# Side-chain replacements in a minibinder against a GIY-YIG domain-containing protein

The target was a GIY-YIG domain-containing protein.

Target sequence: MVYVYLLECKDGSLYTGIANDLNKRIREHRTGRGAKYTRGRGPLHLRYVELQLDKGDALRREREIKKMSRRQKLLLLETLCLLPDADAGS

Starting binder: QEKEKKRLKKEVLKVIIQALKEGFIPPEPMKGFVLEGEIVSFEKIASDPELKKLYEKYLKVWEKAAQ

Co-folded model of the target and the binder:
């Protein structure tokens, strides 16, 4: 099981991360031992959580979310939705 | 399979609650999370007694931390 998550930094920027143990990873971010991007940019807020059972799917989701603009990420937070045309991937 | 998804939903909620306790408090409460492509809306989970309890705990922790 792998978590994909978004942290909001002090300046409102959104960091996309992946972790097997989300709570352990969150503690690393809080103590400055997390990602370089989040260092010194606290307080950090957890804004999005997604659980994938398959690691490959989690990596794909992380990559997809990292490619999103800030505006797209905010829409993701607001709706948790895929596009209304859900057939696109089938 | 539905019992396994319910267990996973409870686990994710507990993880989110712990994150709030660690000081990762959003300015607004989360609306839900995603599990294997399924949107798990906090608004809709109140129909399940066990998930409802965890959601109420989440709101209580968030409300106290956000003051």
């Amino acid at each position: 099981m792998v978590y994909v998550y978004l942290l909001e930094c002090k300046d409102g920027s959104l960091y996309t991360g992946i972790a097997n143990d989300l709570n352990k990873r969150i503690r690393e971010h809080r103590t400055g031992r997390g990602a370089k991007y989040t260092r010194g940019r606290g307080p950090l807020h957890l804004r999005y959580v997604e659980l994938q059972l398959d690691k490959g799917d989690a990596l794909r989701r992380e990559r997809e979310i990292k490619k999103m603009s800030r505006r797209q990420k905010l829409l993701l937070l607001e709706t948790l939705c895929l596009l209304p045309d859900a057939d696109a991937g089938s | 399979q539905e019992k396994e998804k319910k267990r996973l939903k409870k686990e994710v909620l507990k993880v989110i609650i712990q994150a709030l306790k660690e000081g990762f408090i959003p300015p607004e409460p989360m609306k839900g999370f995603v599990l294997e492509g399924e949107i798990v809306s906090f608004e809709k989970i109140a129909s399940d007694p066990e998930l409802k309890k965890l959601y109420e705990k989440y709101l209580k922790v968030w409300e106290k931390a956000a003051q």

All structures and binding outcomes described here were predicted by computation, not measured.

## The first helix and the paired strand

The first mutant was E11M/V12M/G32L/F33I. In the binder's first helix, Glu11 touched target Met1 and Val12 touched target Tyr3 and Leu51. In its first strand, Gly32 grazed target Leu80 and Phe33 rested on target Val49. With these replacements, predicted binding went down, and the starting design remained the parent, the best design so far. Binder Met12 traded target Tyr3 for Glu50, and binder Ile33 hardly reached target Val49. These losses may have outweighed the new packing of binder Leu32 on target Leu80.

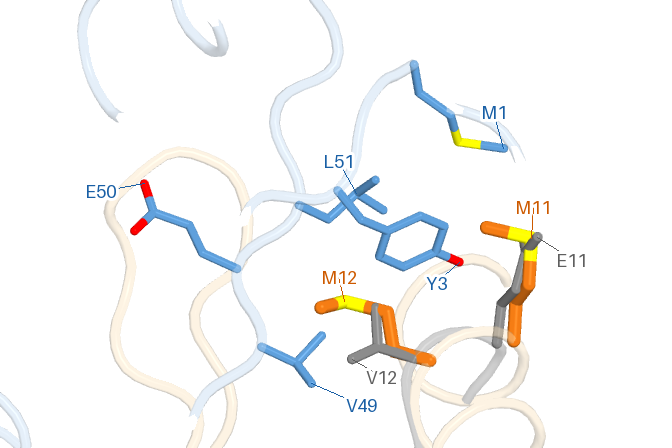
V12M and E11M near target Met1, Tyr3, Glu50 and Leu51, with old side chains in gray, new ones in orange and target residues in blue. In every panel, a dashed line is a polar contact in that particular model; a bond that most other predictions lack is treated as absent in the text.

L8F/F33W enlarged binder Leu8, which touched target Met1 and Leu53, and binder Phe33, which lay on target Val49. Next to the parent, this mutant was predicted to bind worse. Binder Phe8 added target Leu51, but the binder shifted, and its Trp33 and Ile16 both came away from target Val49. The extra bulk probably did not fit the original arrangement.

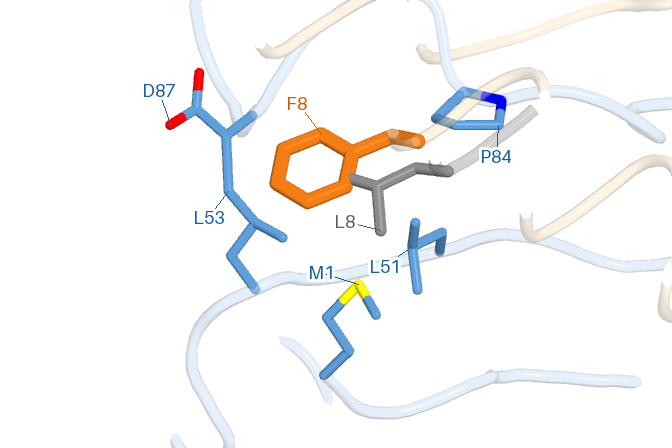
L8F near target Met1, Leu51 and Leu53.

E36N/E56D replaced binder Glu56, which had no steady contact, and Glu36, just beyond the first strand. Glu36 hydrogen-bonded to the target backbone at Leu51 and Leu53, touched target Gln52 and Leu53, and lay near the like charge of target Asp57. With this pair in place, the binder was predicted to bind as before, and the parent was kept. Binder Asn36 retained both bonds and shed the charge but lost target Gln52, effects that may have cancelled.

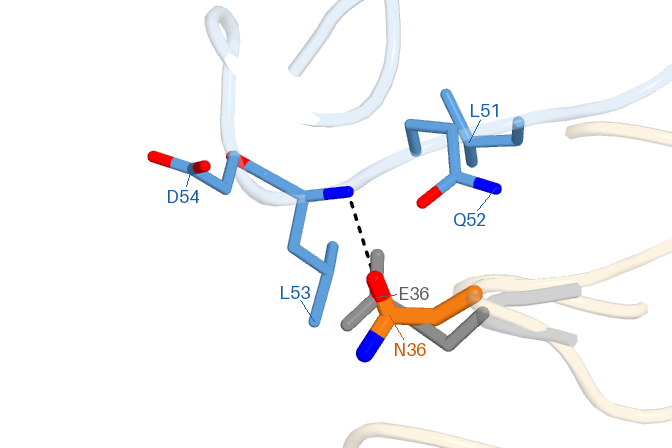
E36N beside target Leu51, Gln52, Leu53 and Asp54.

## The loop after the first helix and its neighbors

In F24D/I39V, the binder's original Phe24 lay against target Leu7, Ile26, Arg30 and Leu44 and paired backbones with target Leu46. Binder Ile39, in the second strand, touched target Leu80 and Cys81. Once altered, the binder was modelled as neither tighter nor weaker, and the mutant was not retained. Binder Asp24 instead touched target Pro43 and bonded to the backbone of target Leu44, while binder Pro26 gained target His45. These contacts may have offset the lost ring and binder Val39's marginal hold on target Leu80.

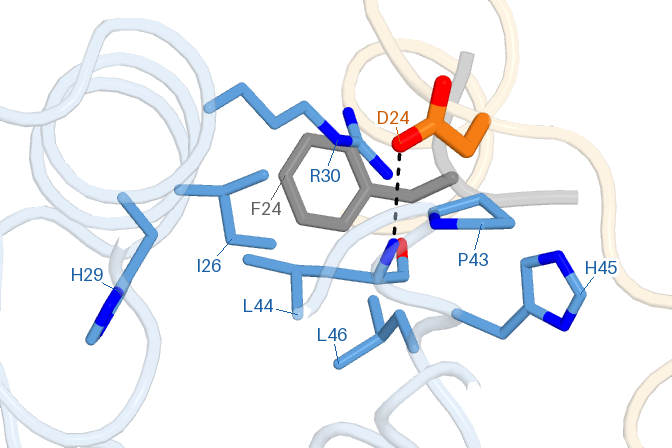
F24D among target Ile26, Arg30, Pro43, Leu44 and Leu46.

I16N/M30A/K31G/L35P involved binder Ile16 and Met30, which both touched target Val49, with Met30 also reaching target Tyr48. Binder Lys31 skimmed target Glu78 and Leu80, and binder Leu35 covered target Leu51. Predicted binding fell sharply, and the binder could not be placed reliably. Plausible causes included lost hydrophobic surface and the proline, which lacks a backbone NH and tends to distort strands.

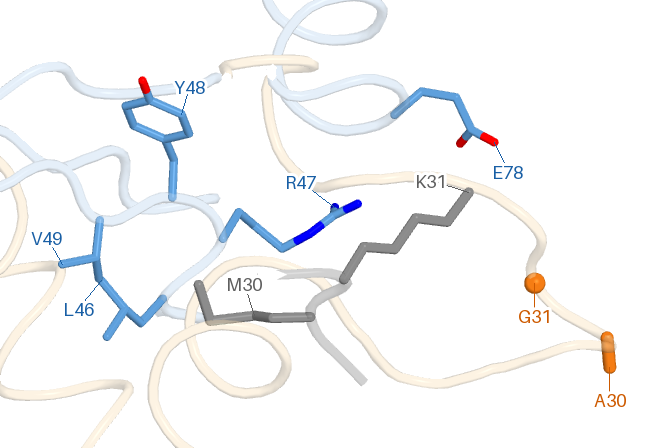
M30A and K31G overlaid on the parent's pose, near target Arg47, Tyr48, Val49 and Glu78.

F24I/L35F replaced binder Phe24, in the patch around target Ile26 and Leu44, and binder Leu35, on target Leu51. Compared with the parent, the mutant was expected to bind worse. Binder Ile24 stayed in the patch but lost target Leu7 and the backbone bond to target Leu46. Binder Phe35 reached target Leu53, while binder Leu8 left that residue and binder Ile16 left target Val49. The new packing apparently did not repay what was lost.

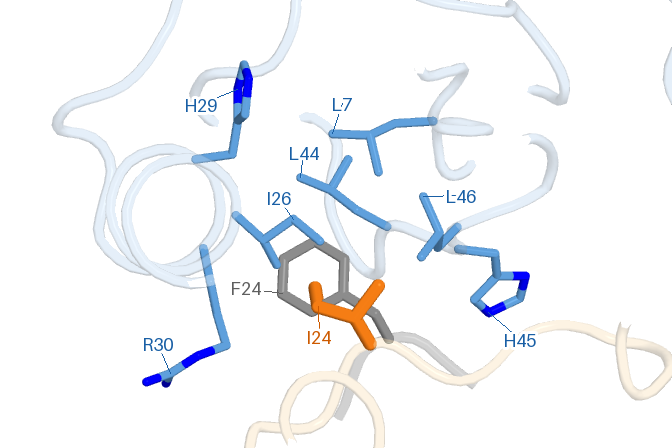
F24I among target Leu7, Ile26, Arg30, Leu44 and Leu46.

Q18E/E22D/M30L/I39V changed binder Gln18, which touched target Asn23, and binder Glu22, which formed a salt bridge with target Arg27. Binder Met30 lay on target Tyr48 and Val49, and binder Ile39 on target Leu80 and Cys81. So modified, the binder was predicted to bind as before, and the parent stood. Binder Asp22 kept the bridge and added a backbone hydrogen bond to target Arg30. That gain may have been balanced by binder Leu30 moving to target Arg47 and binder Val39 losing target Cys81.

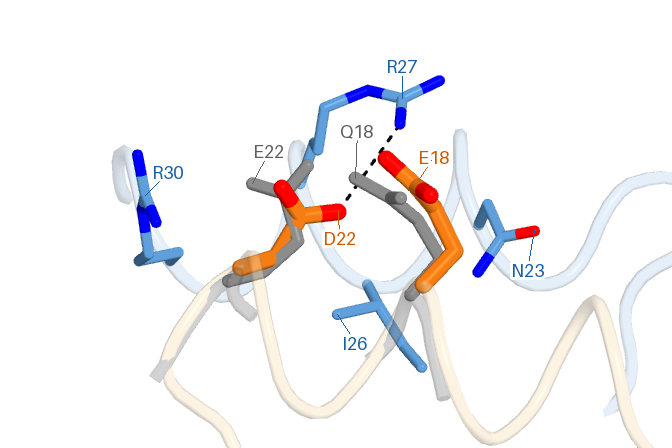
E22D and Q18E facing target Asn23, Ile26, Arg27 and Arg30.

E22D/E36N revisited binder Glu22, bridged to target Arg27, and binder Glu36, bonded to the target backbone near Asp57. Once these were introduced, the design became a tighter binder in the prediction, and it was made the parent. Binder Asp22 again added the bond to target Arg30, and binder Asn36 kept its hydrogen bonds without the like charge. Both features could have helped, but neither replacement was tested alone, and each had appeared in a mutant with no predicted gain.

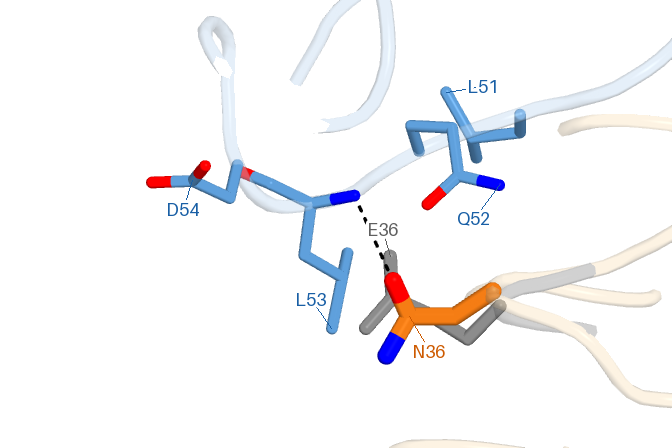
E36N alongside target Leu51, Gln52 and Leu53.

V15A/A19S/F24R/K31E was built on this new parent. Binder Val15 packed against target Tyr3 and Leu22, and binder Phe24 against target Ile26, Arg27, Arg30 and Leu44. Binder Ala19 lightly touched target Asn23, Ile26 and Leu46, as binder Lys31 did target Glu78 and Leu80. Computed binding dropped steeply, leaving no trustworthy model of the complex. Reduced packing may have combined with repulsion, since an arginine was placed near target arginines and a glutamate near target Glu78.

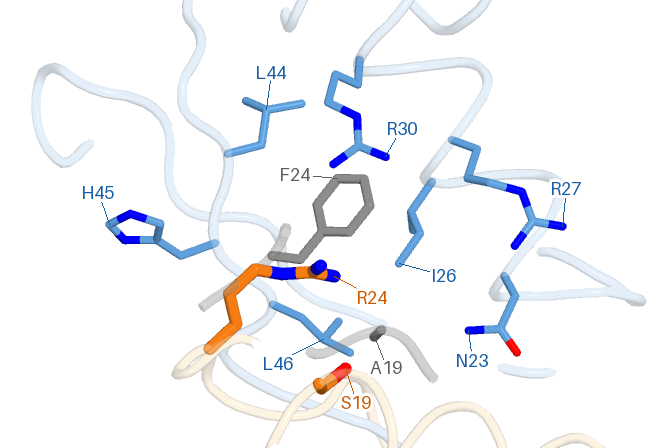
F24R and A19S overlaid on the parent's pose, near target Asn23, Ile26, Arg27 and Arg30.

## The loops and the second strand

In I25V/N36K/I39P/K44E, binder Ile25 had made a backbone hydrogen bond to target His45, and binder Asn36 had bonded to target Leu51 and Leu53. Binder Ile39 touched target Leu80 and Cys81, and binder Lys44 had no steady partner. Next to the parent, the mutant was predicted to bind equally well and was set aside. The bonds to target His45 and Leu53 disappeared, but binder Lys36 still paired with target Leu51 and binder Pro39 still touched target Leu80. A new contact between binder Lys31 and target Glu78 possibly compensated.

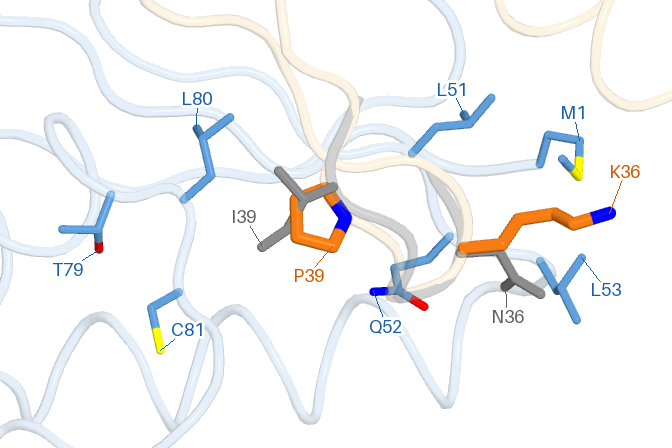
N36K and I39P near target Leu51, Leu53, Leu80 and Cys81.

I25A/S41A/E56D/L59K replaced binder Ile25, bonded to target His45, along with three binder residues that made no lasting target contact. With this set in place, the binder was predicted to bind more tightly, and it became the parent. Binder Ala25 only brushed target His45, but binder Pro26 gained target Arg47 and binder Lys31 engaged target Glu78. The smaller side chain may have let the loop settle differently, although the other three replacements could also have contributed.

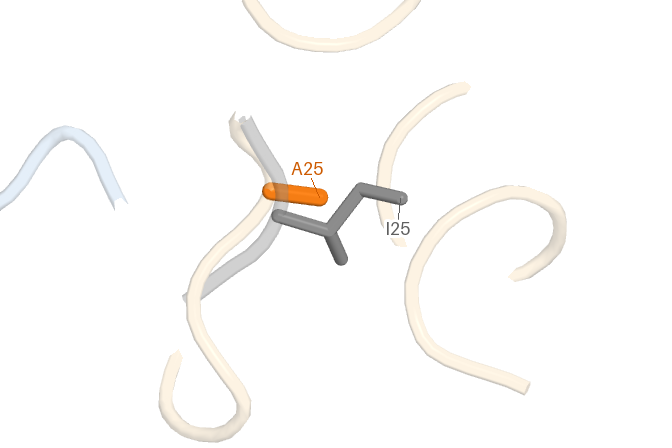
I25A in the binder, with no target residue close enough to be drawn.

## The patch around target Ile26 and Arg30

I16F/F24I/F33Y/G37K altered binder Ile16 and Phe33, both on target Val49, and binder Gly37, which grazed target Gln52. Binder Phe24 lay on target Ile26, Arg30 and Leu44. Once these replacements were made, the design was modelled as a much weaker binder. Binder Phe16 and Tyr33 still touched target Val49, but binder Ile24 lost target Leu44 and binder Lys37 found no stable partner. Binder Val12 and Val15 both left target Tyr3, suggesting that added bulk had displaced the helix.

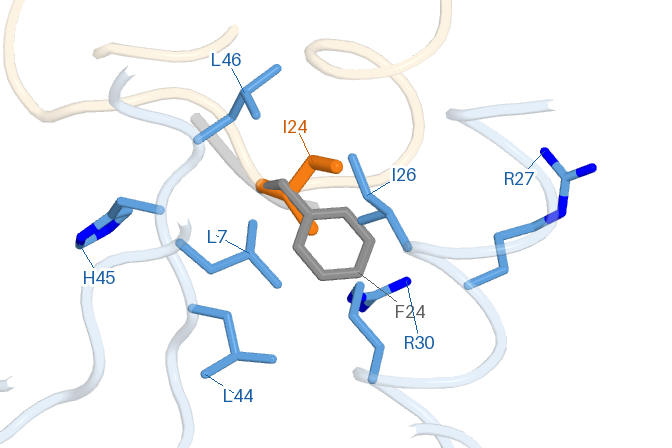
F24I near target Ile26, Arg30, Leu44 and Leu46.

D22E/F24W lengthened binder Asp22, which engaged target Arg27 and Arg30, and enlarged binder Phe24 in the adjoining patch. Predicted binding went down. Both new residues kept the parent's contacts, and binder Ala19 gained a backbone bond to target Asn23, so the contacts did not explain the decline. Binder Glu22 also bonded to target Arg30 here, showing that this bond did not require aspartate.

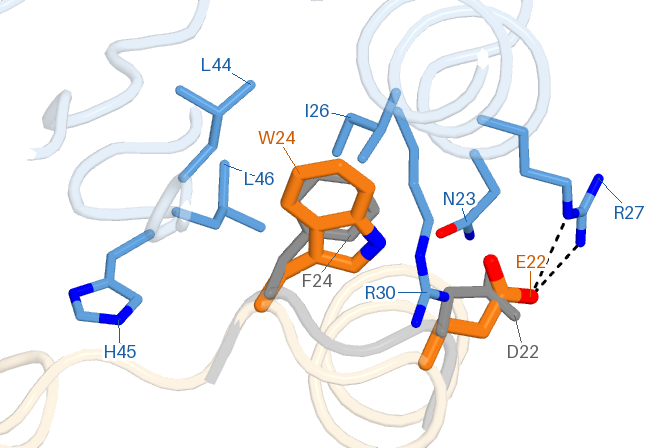
F24W and D22E beside target Ile26, Arg27, Arg30 and Leu44.

E11L/D22N/F24H/A25I again changed binder Asp22, bridged to target Arg27, and binder Phe24, on target Ile26, Arg30 and Leu44. Binder Glu11 and Ala25 had only faint contact with target Tyr3 and His45, respectively. Relative to the parent, the mutant was computed to bind worse. Binder Asn22 lost the salt bridge, and binder His24 bonded to target Arg30 but gave up target Leu44 and Leu46. These losses probably outweighed binder Leu11 reaching target Met1 and binder Ile25 bonding to target His45.

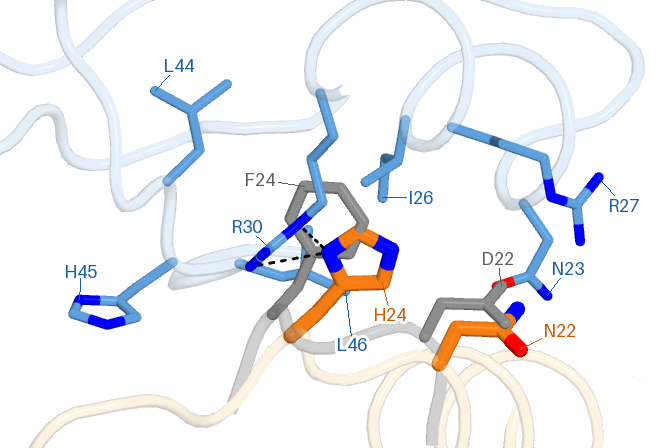
F24H and D22N near target Asn23, Ile26, Arg27 and Arg30.

## The target's N-terminus and the region around its Glu78

In E11K/V15A/A25V/K31R, binder Val15 had rested on target Tyr3 and Leu22, and binder Lys31 had formed a salt bridge with target Glu78. Binder Glu11 and Ala25 just reached target Tyr3 and His45, respectively. Expected binding went down. Binder Lys11 touched target Met1, but binder Ala15 kept only its backbone bond to target Asn23, and binder Arg31 exchanged the bridge for contact with target Cys81. Either loss could have been responsible.

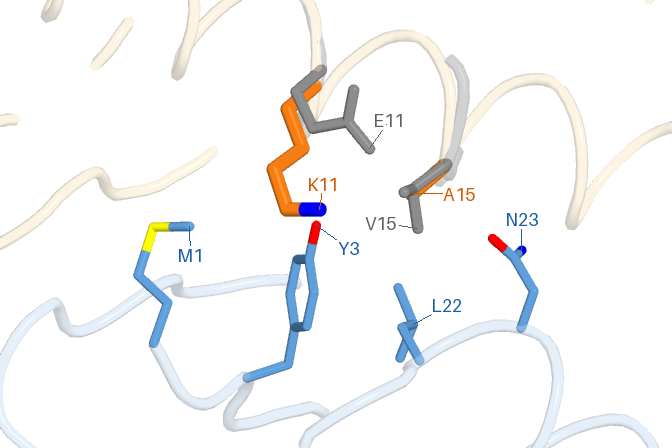
V15A and E11K facing target Met1, Tyr3, Leu22 and Asn23.

Q1S/E11K replaced binder Gln1, which had no steady contact, and binder Glu11, at the edge of target Tyr3. Carrying this pair, the binder was predicted to bind as before, and the parent was kept. Binder Lys11 again packed against target Met1, to no evident benefit. This suggested that the preceding mutant had suffered from its other replacements.

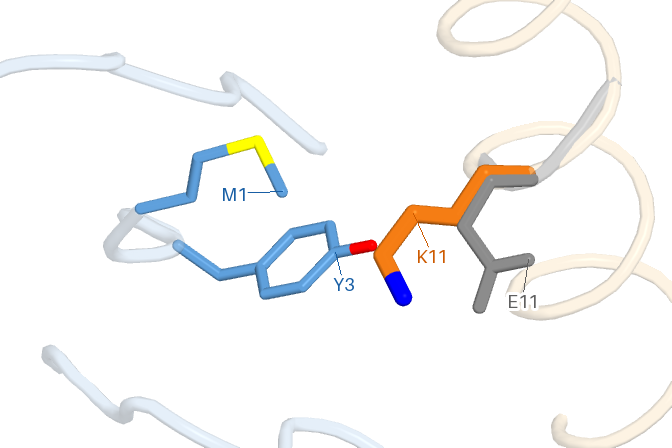
E11K beside target Met1 and Tyr3.

K31N/G32L/N36D/I39F changed binder Lys31, bridged to target Glu78, and binder Asn36, bonded to target Leu51 and Leu53. Binder Ile39 touched target Leu80, which binder Gly32 only skimmed. Once these were introduced, the design was predicted to be a weaker binder. Binder Leu32 and Phe39 found target Thr79 and Leu82, respectively. However, binder Asn31 lost the bridge, and binder Asp36 lost the bond to target Leu53 while restoring a negative charge near target Asp57. Poorer charge matching was a likely contributor.

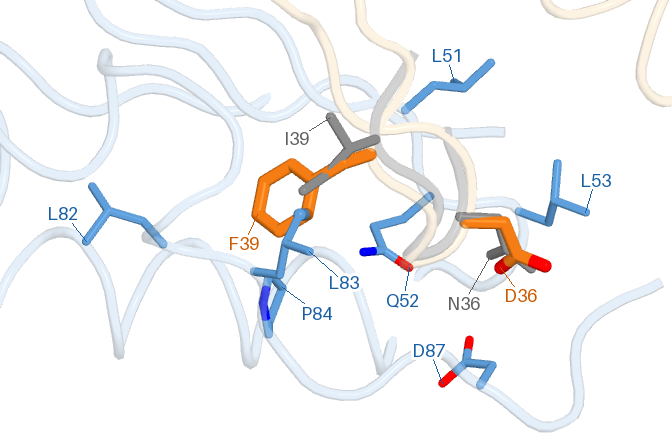
N36D and I39F near target Leu51, Gln52, Leu53 and Leu82.

## The interface as a whole

The best design carried E22D/I25A/E36N/S41A/E56D/L59K and was predicted to bind better than the start, with a confidently modelled interface.

Final binder: QEKEKKRLKKEVLKVIIQALKDGFAPPEPMKGFVLNGEIVAFEKIASDPELKKLYDKYKKVWEKAAQ

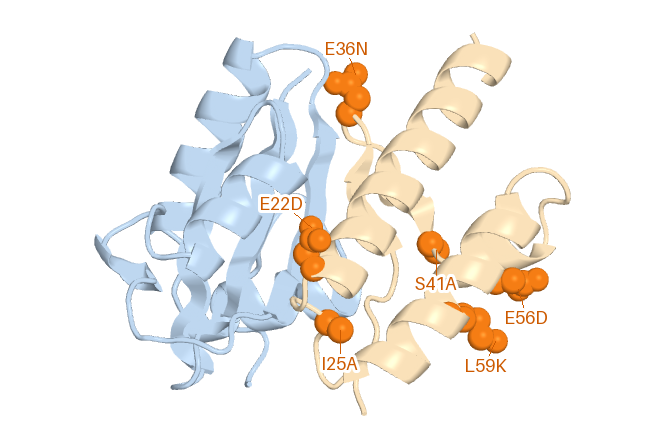
The final complex, with the target in pale blue, the binder in pale orange and side chains that differ from the start as orange spheres.

The predictions favored a binder whose Val34 and Asn36 paired backbones with the target strand at Val49 and Leu51, surrounded by hydrophobic packing. Aliphatic binder residues at 8, 12, 15, 16 and 35, with Met30 and Phe33, covered target Met1, Tyr3, Leu22, Tyr48, Val49 and Leu51. Phenylalanine at binder position 24 suited target Ile26, Arg30 and Leu44, although one mutant tolerated aspartate through different contacts. The favored polar residues on the binder were aspartate at 22 facing target Arg27, lysine at 31 facing target Glu78, and a non-acidic residue at 36 near target Asp57. Binder position 25 needed nothing larger than alanine.

The predictions disfavored mutants with larger aromatics at binder positions 8, 16, 24, 33 or 35, alanine at 15, proline in the paired strand, or a broken salt bridge. Because every mutant combined several replacements, these preferences for individual positions remained inferences.